# Mutating a minibinder against a response regulator

The target was a two-component system response regulator from the Bacteroidota/Chlorobiota group.

Target sequence: MKPGSRILIVDDNDDFRFMLATALQNHGYLVTEAADGEEALTKLKTTNNDMAIVDLDMPKLNGLALSKKVKDAAPDFPIIMVTGYAQFYSAAEILSVGVDAFLQKPVPMEKLLDVINRM

Starting binder: MNVDDVFDDFFDFLKDVMKDPKYAKEAEEILKKAKKLKKSKDKEKAAQKAIDLAMDLGQSVLAYGGDKRYLKKIKKLFKDFSKQFKKLKAAN

A model of the two together, with the target as the first chain:
Amino acid sequence: MKPGSRILIVDDNDDFRFMLATALQNHGYLVTEAADGEEALTKLKTTNNDMAIVDLDMPKLNGLALSKKVKDAAPDFPIIMVTGYAQFYSAAEILSVGVDAFLQKPVPMEKLLDVINRM
Amino acid sequence: MNVDDVFDDFFDFLKDVMKDPKYAKEAEEILKKAKKLKKSKDKEKAAQKAIDLAMDLGQSVLAYGGDKRYLKKIKKLFKDFSKQFKKLKAAN
Repeated sequence: MKPGSRILIVDDNDDFRFMLATALQNHGYLVTEAADGEEALTKLKTTNNDMAIVDLDMPKLNGLALSKKVKDAAPDFPIIMVTGYAQFYSAAEILSVGVDAFLQKPVPMEKLLDVINRM
Repeated sequence: MNVDDVFDDFFDFLKDVMKDPKYAKEAEEILKKAKKLKKSKDKEKAAQKAIDLAMDLGQSVLAYGGDKRYLKKIKKLFKDFSKQFKKLKAAN
């Protein structure tokens, strides 16, 4: 993804979402924010997003369910999954969704930007 | 306030964080990198990369339970560096 692309951030932690949005904006990305899966689905329908970064550790519609729903409708839509609890997700669960990357928090900003740039 | 003042605030904060054993090694590594960034002639890029370093620290603070005092200072540094970054970008 080139600078100027719009990245949807889906994370229920306000502090993480603020920091990530600020860092991505300073790298020239447009940022759309959602605090949960339902807000994310609304934003995907109402805003033109080029990719999403989806937190798996959400209490309502979890990030796996959200990502699967998005990939079912748009298989080529790039999704990066992030989690603080990677040990709780099996490889089979992650592969079944068809996401483009799966990263454990903390994700060094340099690594996250490298992954975004390859998409 | 200028970008060098924000770096000095970041250094002071990092020195405080280094006193906490949970963050001591990481905060020391970030301080070394931030000092190199302050010396850089490209102040716009230095501000951008400083935000990236603050993001790395902020994620670590969240991983250890999200200390609200540390997060408040980190978010202030984000705002201050972003203001300086935009100012420097507009001047170029």

Nothing here was measured: every structure and effect came from a structure prediction model.

## Helices 3 and 4 beside target Asn26

Round 1 put glutamate in place of binder Gln48 and lysine in place of Asp56, both on helix 3. Gln48 had rested against target His27 and hydrogen-bonded to the target backbone at Asn26, while Asp56 had bonded to it at Met109. The pair was predicted to weaken binding greatly. Glu48 kept only the His27 contact, and Lys56 found no lasting partner. The lost bonds probably mattered, though the mutations could not be judged separately.

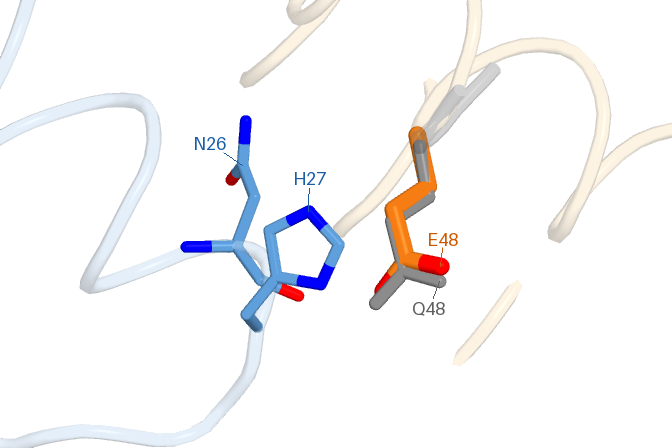
Glutamate (orange) in place of binder Gln48 (gray), with target Asn26 and His27 in blue. Only one of the repeated predictions is pictured each time, with dashes for its possible hydrogen bonds; the discussion ignores those that don't recur across predictions.

Round 2 tried histidine in place of Ser82, on binder helix 4, which had hydrogen-bonded to target Asn26. The variant underperformed the starting design in silico. His82 kept that bond and also touched target Thr22, so the contacts did not explain the decline.

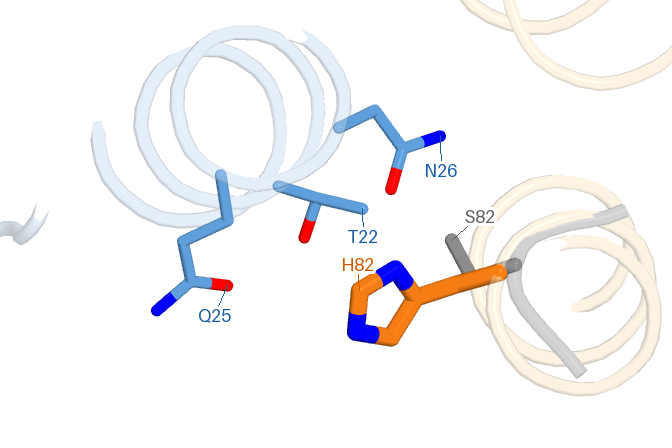
Histidine in place of binder Ser82, with target Thr22, Gln25 and Asn26.

## Helix 3 over target Phe16

Round 3 combined valine in place of binder Met55 with asparagine in place of Asp56. Met55 had lain against target Phe16, Met19 and Leu20, and Asp56 had bonded to the backbone of target Met109. The design was far less likely to bind, by the model, which could not place it reliably. Lost hydrophobic reach, lost charge or both may have been responsible.

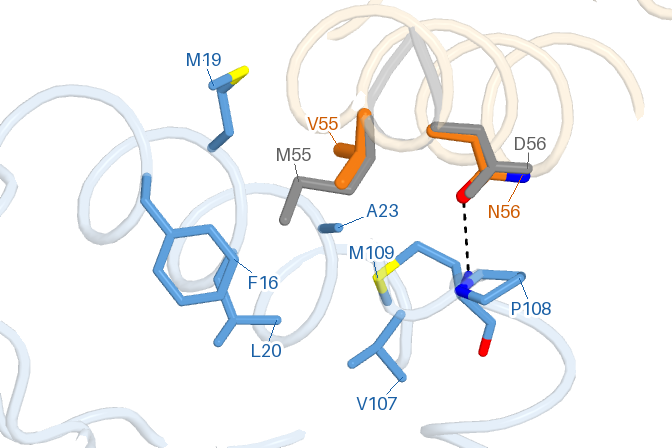
Valine and asparagine in place of binder Met55 and Asp56, with target Phe16, Met19, Leu20 and Met109.

Round 4 introduced phenylalanine in place of binder Gln59, which had touched target Phe16, Pro106 and Val107 and hydrogen-bonded to the Val107 backbone. The mutation was predicted to be very harmful. No dependable arrangement of the complex emerged, perhaps because a phenyl ring needs more room and cannot replace an amide's hydrogen bond.

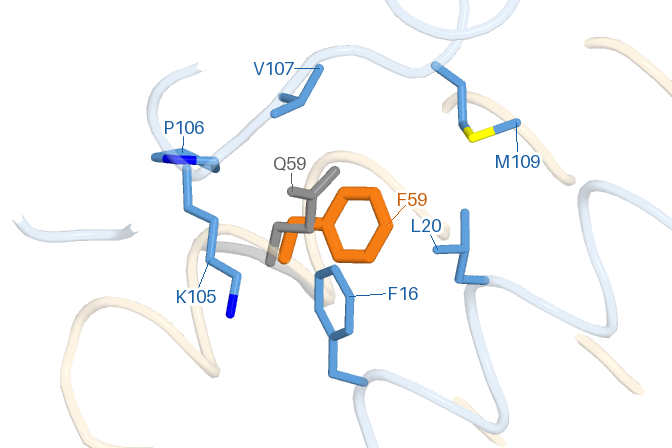
Phenylalanine in place of binder Gln59, with target Phe16, Pro106 and Val107.

## Around target Asp15 and Met19

Round 5 set valine in place of Lys75, on binder helix 4, which had formed a salt bridge with target Asp15 and leaned on target Phe18. This was predicted to diminish binding sharply. Val75 still met Phe18, but the bridge vanished, and binder Leu71 and Phe78 lost touch with Asp15 and Phe18, respectively. A short, nonpolar side chain apparently could not stand in for the charge pairing.

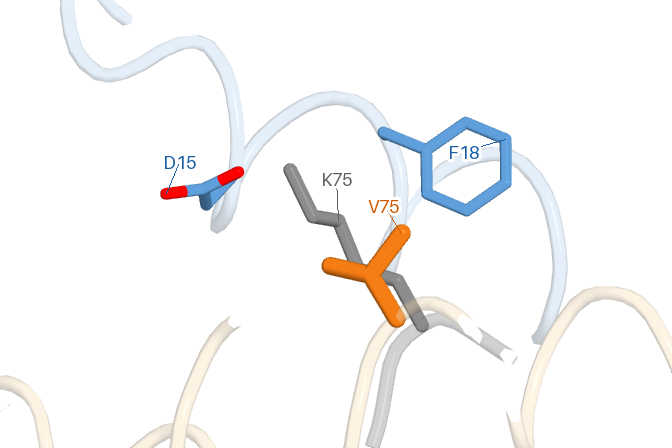
Valine in place of binder Lys75, with target Asp15 and Phe18.

Round 6 used leucine in place of binder Asp56, the partner of the target's Met109 backbone, and asparagine in place of Lys75, the partner of target Asp15 and Phe18. The combination was predicted to weaken binding. Leu56 settled against target Pro108, while Asn75 hydrogen-bonded to Asp15 and still touched Phe18. That polar link might explain why the penalty was smaller than with valine, although the second mutation clouded the comparison.

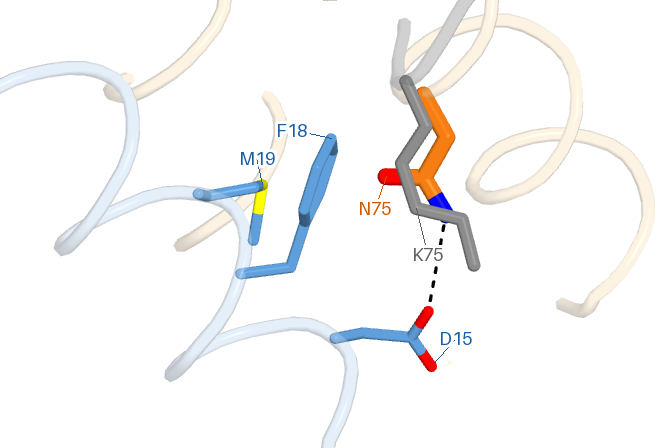
Asparagine in place of binder Lys75, with target Asp15, Phe18 and Met19.

Round 7 brought glutamate in place of binder Asp5, which had no stable target contact, and leucine in place of Met55, which had covered target Phe16, Met19 and Leu20. The design underperformed badly in silico. Glu5 stayed out of the interface, and Leu55 reached target Met19, Leu20 and Met109 but not Phe16. Binder Ile51, Leu71 and Phe78 also shed contacts. Leucine's branched shape was the likelier cause, but it was not tested alone.

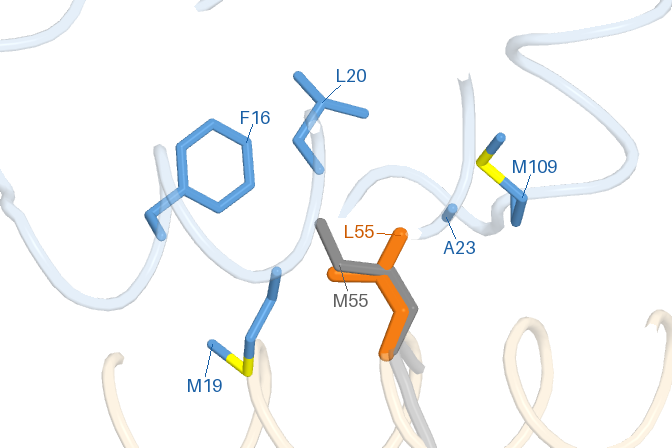
Leucine in place of binder Met55, with target Phe16, Met19, Leu20 and Met109.

## Helix 3 near the target's loops

Round 8 put lysine in place of Pro21, in a binder loop, and histidine in place of Ser60, on helix 3. Neither original residue had consistently touched the target. Together the mutations were predicted to boost binding, and this design replaced the starting one as the parent. Lys21 made no steady contact, His60 only grazed target Pro106, and binder Phe78 lost its contact with target Phe18. These changes offered no clear reason for the gain.

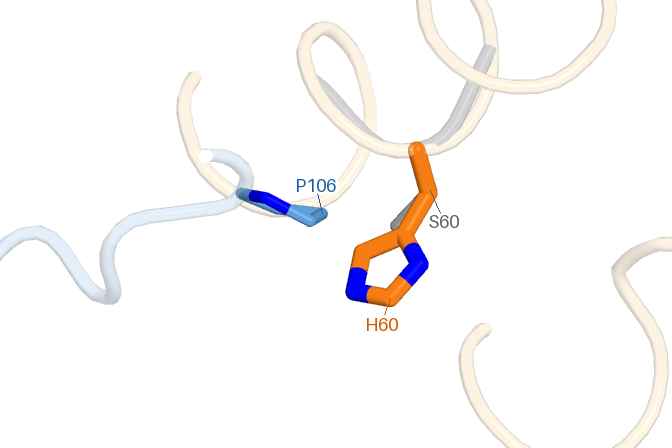
Histidine in place of binder Ser60, with target Pro106.

Round 9 tested aspartate in place of binder Leu62, which had nestled against target Phe16 and Met19. By the model, the variant was much less likely to bind than its parent. Asp62 gave up that packing for a hydrogen bond to target Asn13, probably poor compensation for placing a charge beside a hydrophobic patch.

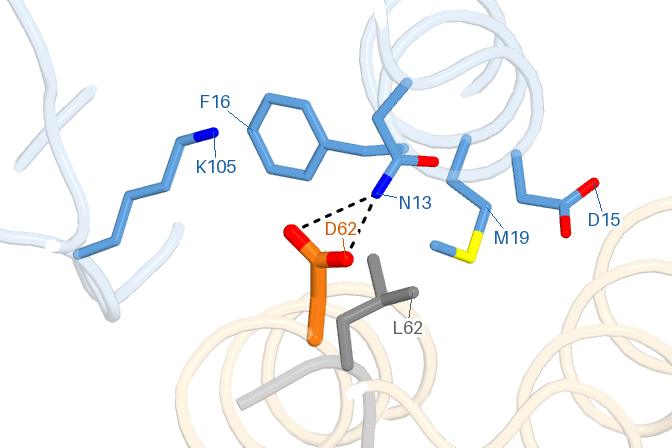
Aspartate in place of binder Leu62, with target Asn13, Phe16 and Met19.

## The edge at target Asn26 and His27

Round 10 placed serine in place of binder Gln48, which had bonded to the target's Asn26 backbone and lain against His27. The mutation was predicted to be harmful. Ser48 merely brushed those residues and seemed too short to make the hydrogen bond.

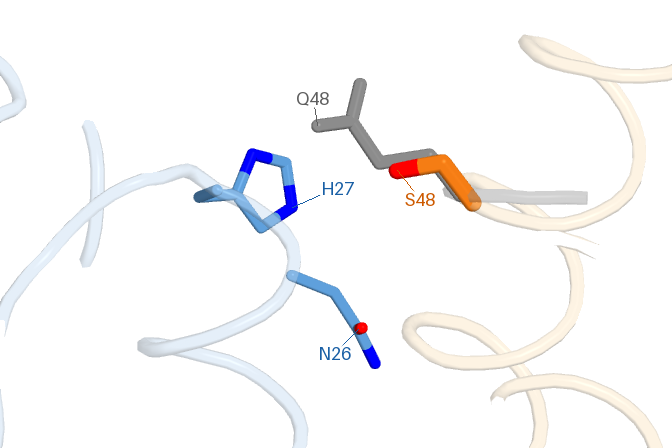
Serine in place of binder Gln48, with target Asn26 and His27.

Round 11 probed the same contacts with tyrosine in place of binder Gln48. It was predicted to diminish binding severely. Tyr48 rested on target His27 but made no bond to Asn26. Every replacement at this position had lost that bond, suggesting that glutamine's length and amide mattered more than bulk.

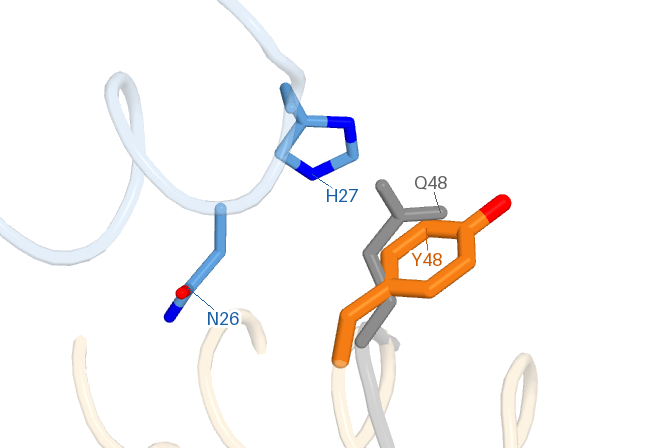
Tyrosine in place of binder Gln48, with target Asn26 and His27.

## Along the target helix from Asp15 to Asn26

Round 12 paired tyrosine in place of binder Leu62, which had touched target Phe16 and Met19, with glutamate in place of Lys75, which had engaged target Asp15 and Phe18. The design greatly underperformed the parent in silico. Tyr62 met target Asn13 and Phe16 and bonded to the Phe16 backbone, but left Met19. Glu75 brought a negative charge close to Asp15, and repulsion plausibly contributed, though its share was unknown.

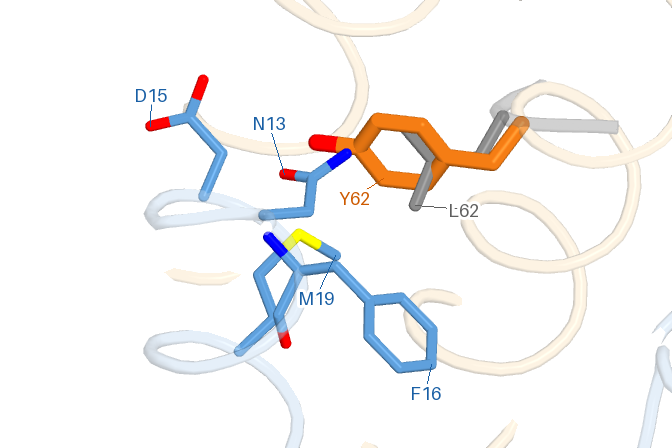
Tyrosine in place of binder Leu62, with target Asn13, Asp15, Phe16 and Met19.

Round 13 introduced valine in place of binder Ile51, which had contacted target Ala23 and Asn26, and asparagine in place of Phe85, another neighbor of Asn26. The result was less likely to bind, by the model. Val51 retained only Ala23, and Asn85 scarcely reached Asn26. Binder Lys89 gained a bond to the Asn26 backbone, which apparently did not offset the thinner packing.

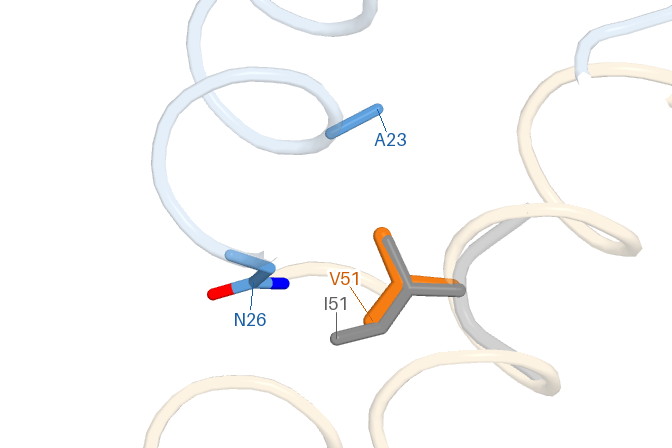
Valine in place of binder Ile51, with target Ala23 and Asn26.

Round 14 tried methionine in place of binder Leu71, which had touched target Asp15, and tyrosine in place of Phe78, which had sat on target Met19 and Thr22. The pair was predicted to be very harmful. Both kept those contacts, with Met71 also reaching Met19 and Tyr78 bonding to its backbone, while binder Leu62 traded Met19 for Asp15. Crowding around Met19 was one possible explanation.

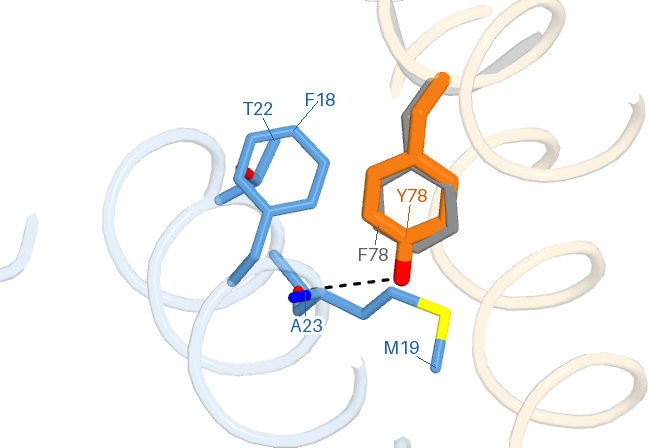
Tyrosine in place of binder Phe78, with target Met19 and Thr22.

## The hydrophobic patch at target Phe16 and Met19

Round 15 set tryptophan in place of binder Gln59, the residue lying against target Phe16 and Pro106 and bonded to the Val107 backbone. It was predicted to weaken binding drastically. As with phenylalanine, the model found no convincing placement, reinforcing the inference that this site suited a slim polar side chain better than a ring.

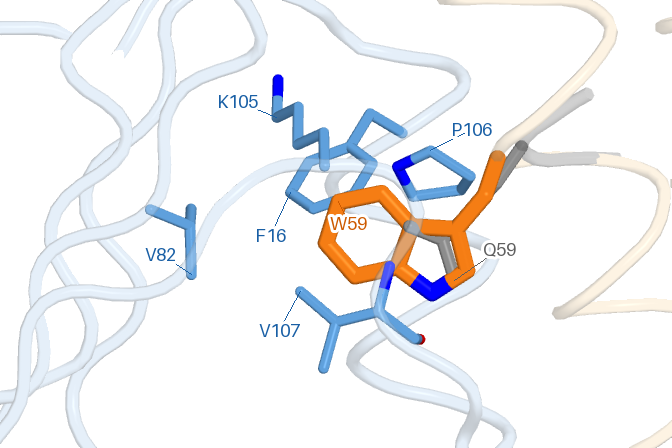
Tryptophan in place of binder Gln59, with target Phe16, Pro106 and Val107.

Round 16 examined valine in place of binder Met55 on its own, where methionine had spanned target Phe16, Met19 and Leu20. The variant underperformed by a wide margin in silico. Val55 touched only target Met19 and Met109, and binder Ile51, Leu62 and Leu71 lost contacts too. Valine was hydrophobic but probably too short to fill the site.

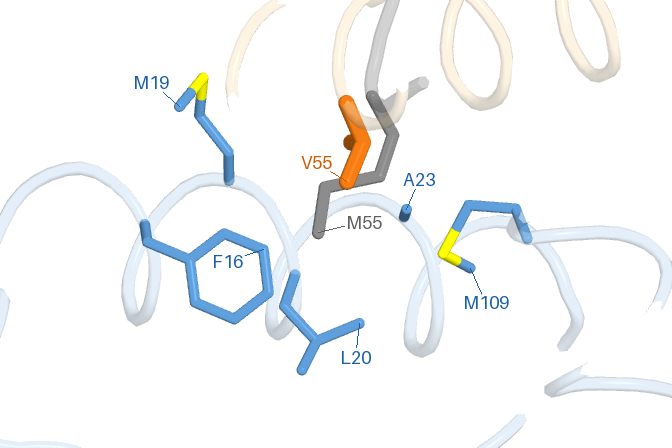
Valine in place of binder Met55, with target Phe16, Met19, Leu20 and Met109.

Round 17 put methionine in place of binder Phe78, whose ring had rested on target Met19 and Thr22. The mutation was predicted to strengthen binding greatly and was carried into the new parent. Met78 kept the same partners, while binder Met55 gained target Ala23 and Met109, and binder Leu71 gained target Met19. A flexible chain may have let the helices settle more snugly than a rigid ring allowed.

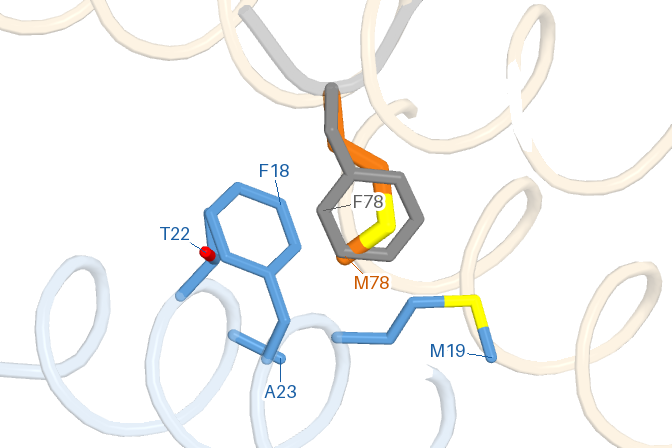
Methionine in place of binder Phe78, with target Met19, Thr22 and Ala23.

Round 18 combined proline in place of binder Met55, by then touching target Phe16, Met19, Leu20, Ala23 and Met109, with aspartate in place of Leu62, which had met Phe16 and Met19. The design was far less likely to bind, by the model. Pro55 retained only Met19 and Met109, Asp62 bonded to target Asn13, and binder Leu71 and Lys75 parted from Met19. The aspartate alone had already been very harmful in the predictions, and proline may also have distorted helix 3.

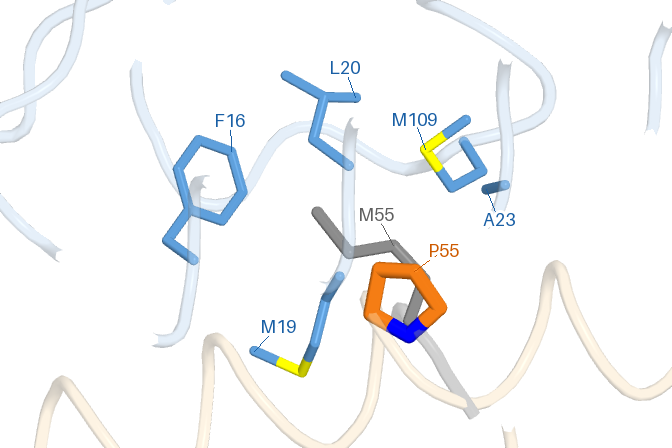
Proline in place of binder Met55, with target Phe16, Met19, Leu20, Ala23 and Met109.

## The whole interface

The best design came from round 17 and far outperformed the start in silico. It carried lysine in place of Pro21, histidine in place of Ser60 and methionine in place of Phe78.

Final binder: MNVDDVFDDFFDFLKDVMKDKKYAKEAEEILKKAKKLKKSKDKEKAAQKAIDLAMDLGQHVLAYGGDKRYLKKIKKLMKDFSKQFKKLKAAN

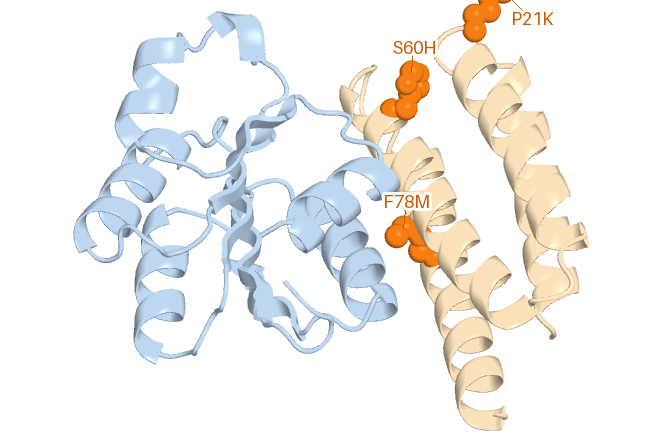
The final complex, with the target pale blue, the binder pale orange and the mutated side chains as orange spheres.

The predictions favored a binder that covered target Phe16 and Met19 with well-fitted hydrophobic side chains: unbranched methionines at binder positions 55 and 78, and leucine at 62. Around that center, they favored glutamines at 48 and 59 that bonded to the target backbone, and a positive Lys75 facing target Asp15, which binder Lys68 also paired with in the final model. A small serine was preferred to histidine at 82. Support for binder Ile51, Asp56 and Phe85, as for Lys21 and His60, came only from paired mutations.

The predictions argued against aromatic rings at binder positions 48 and 59, shorter or branched residues at 55, a negative charge at 62, and loss of the positive charge at 75. New hydrogen bonds did not rescue designs that disturbed the hydrophobic center, and the largest predicted gain accompanied fuller packing there.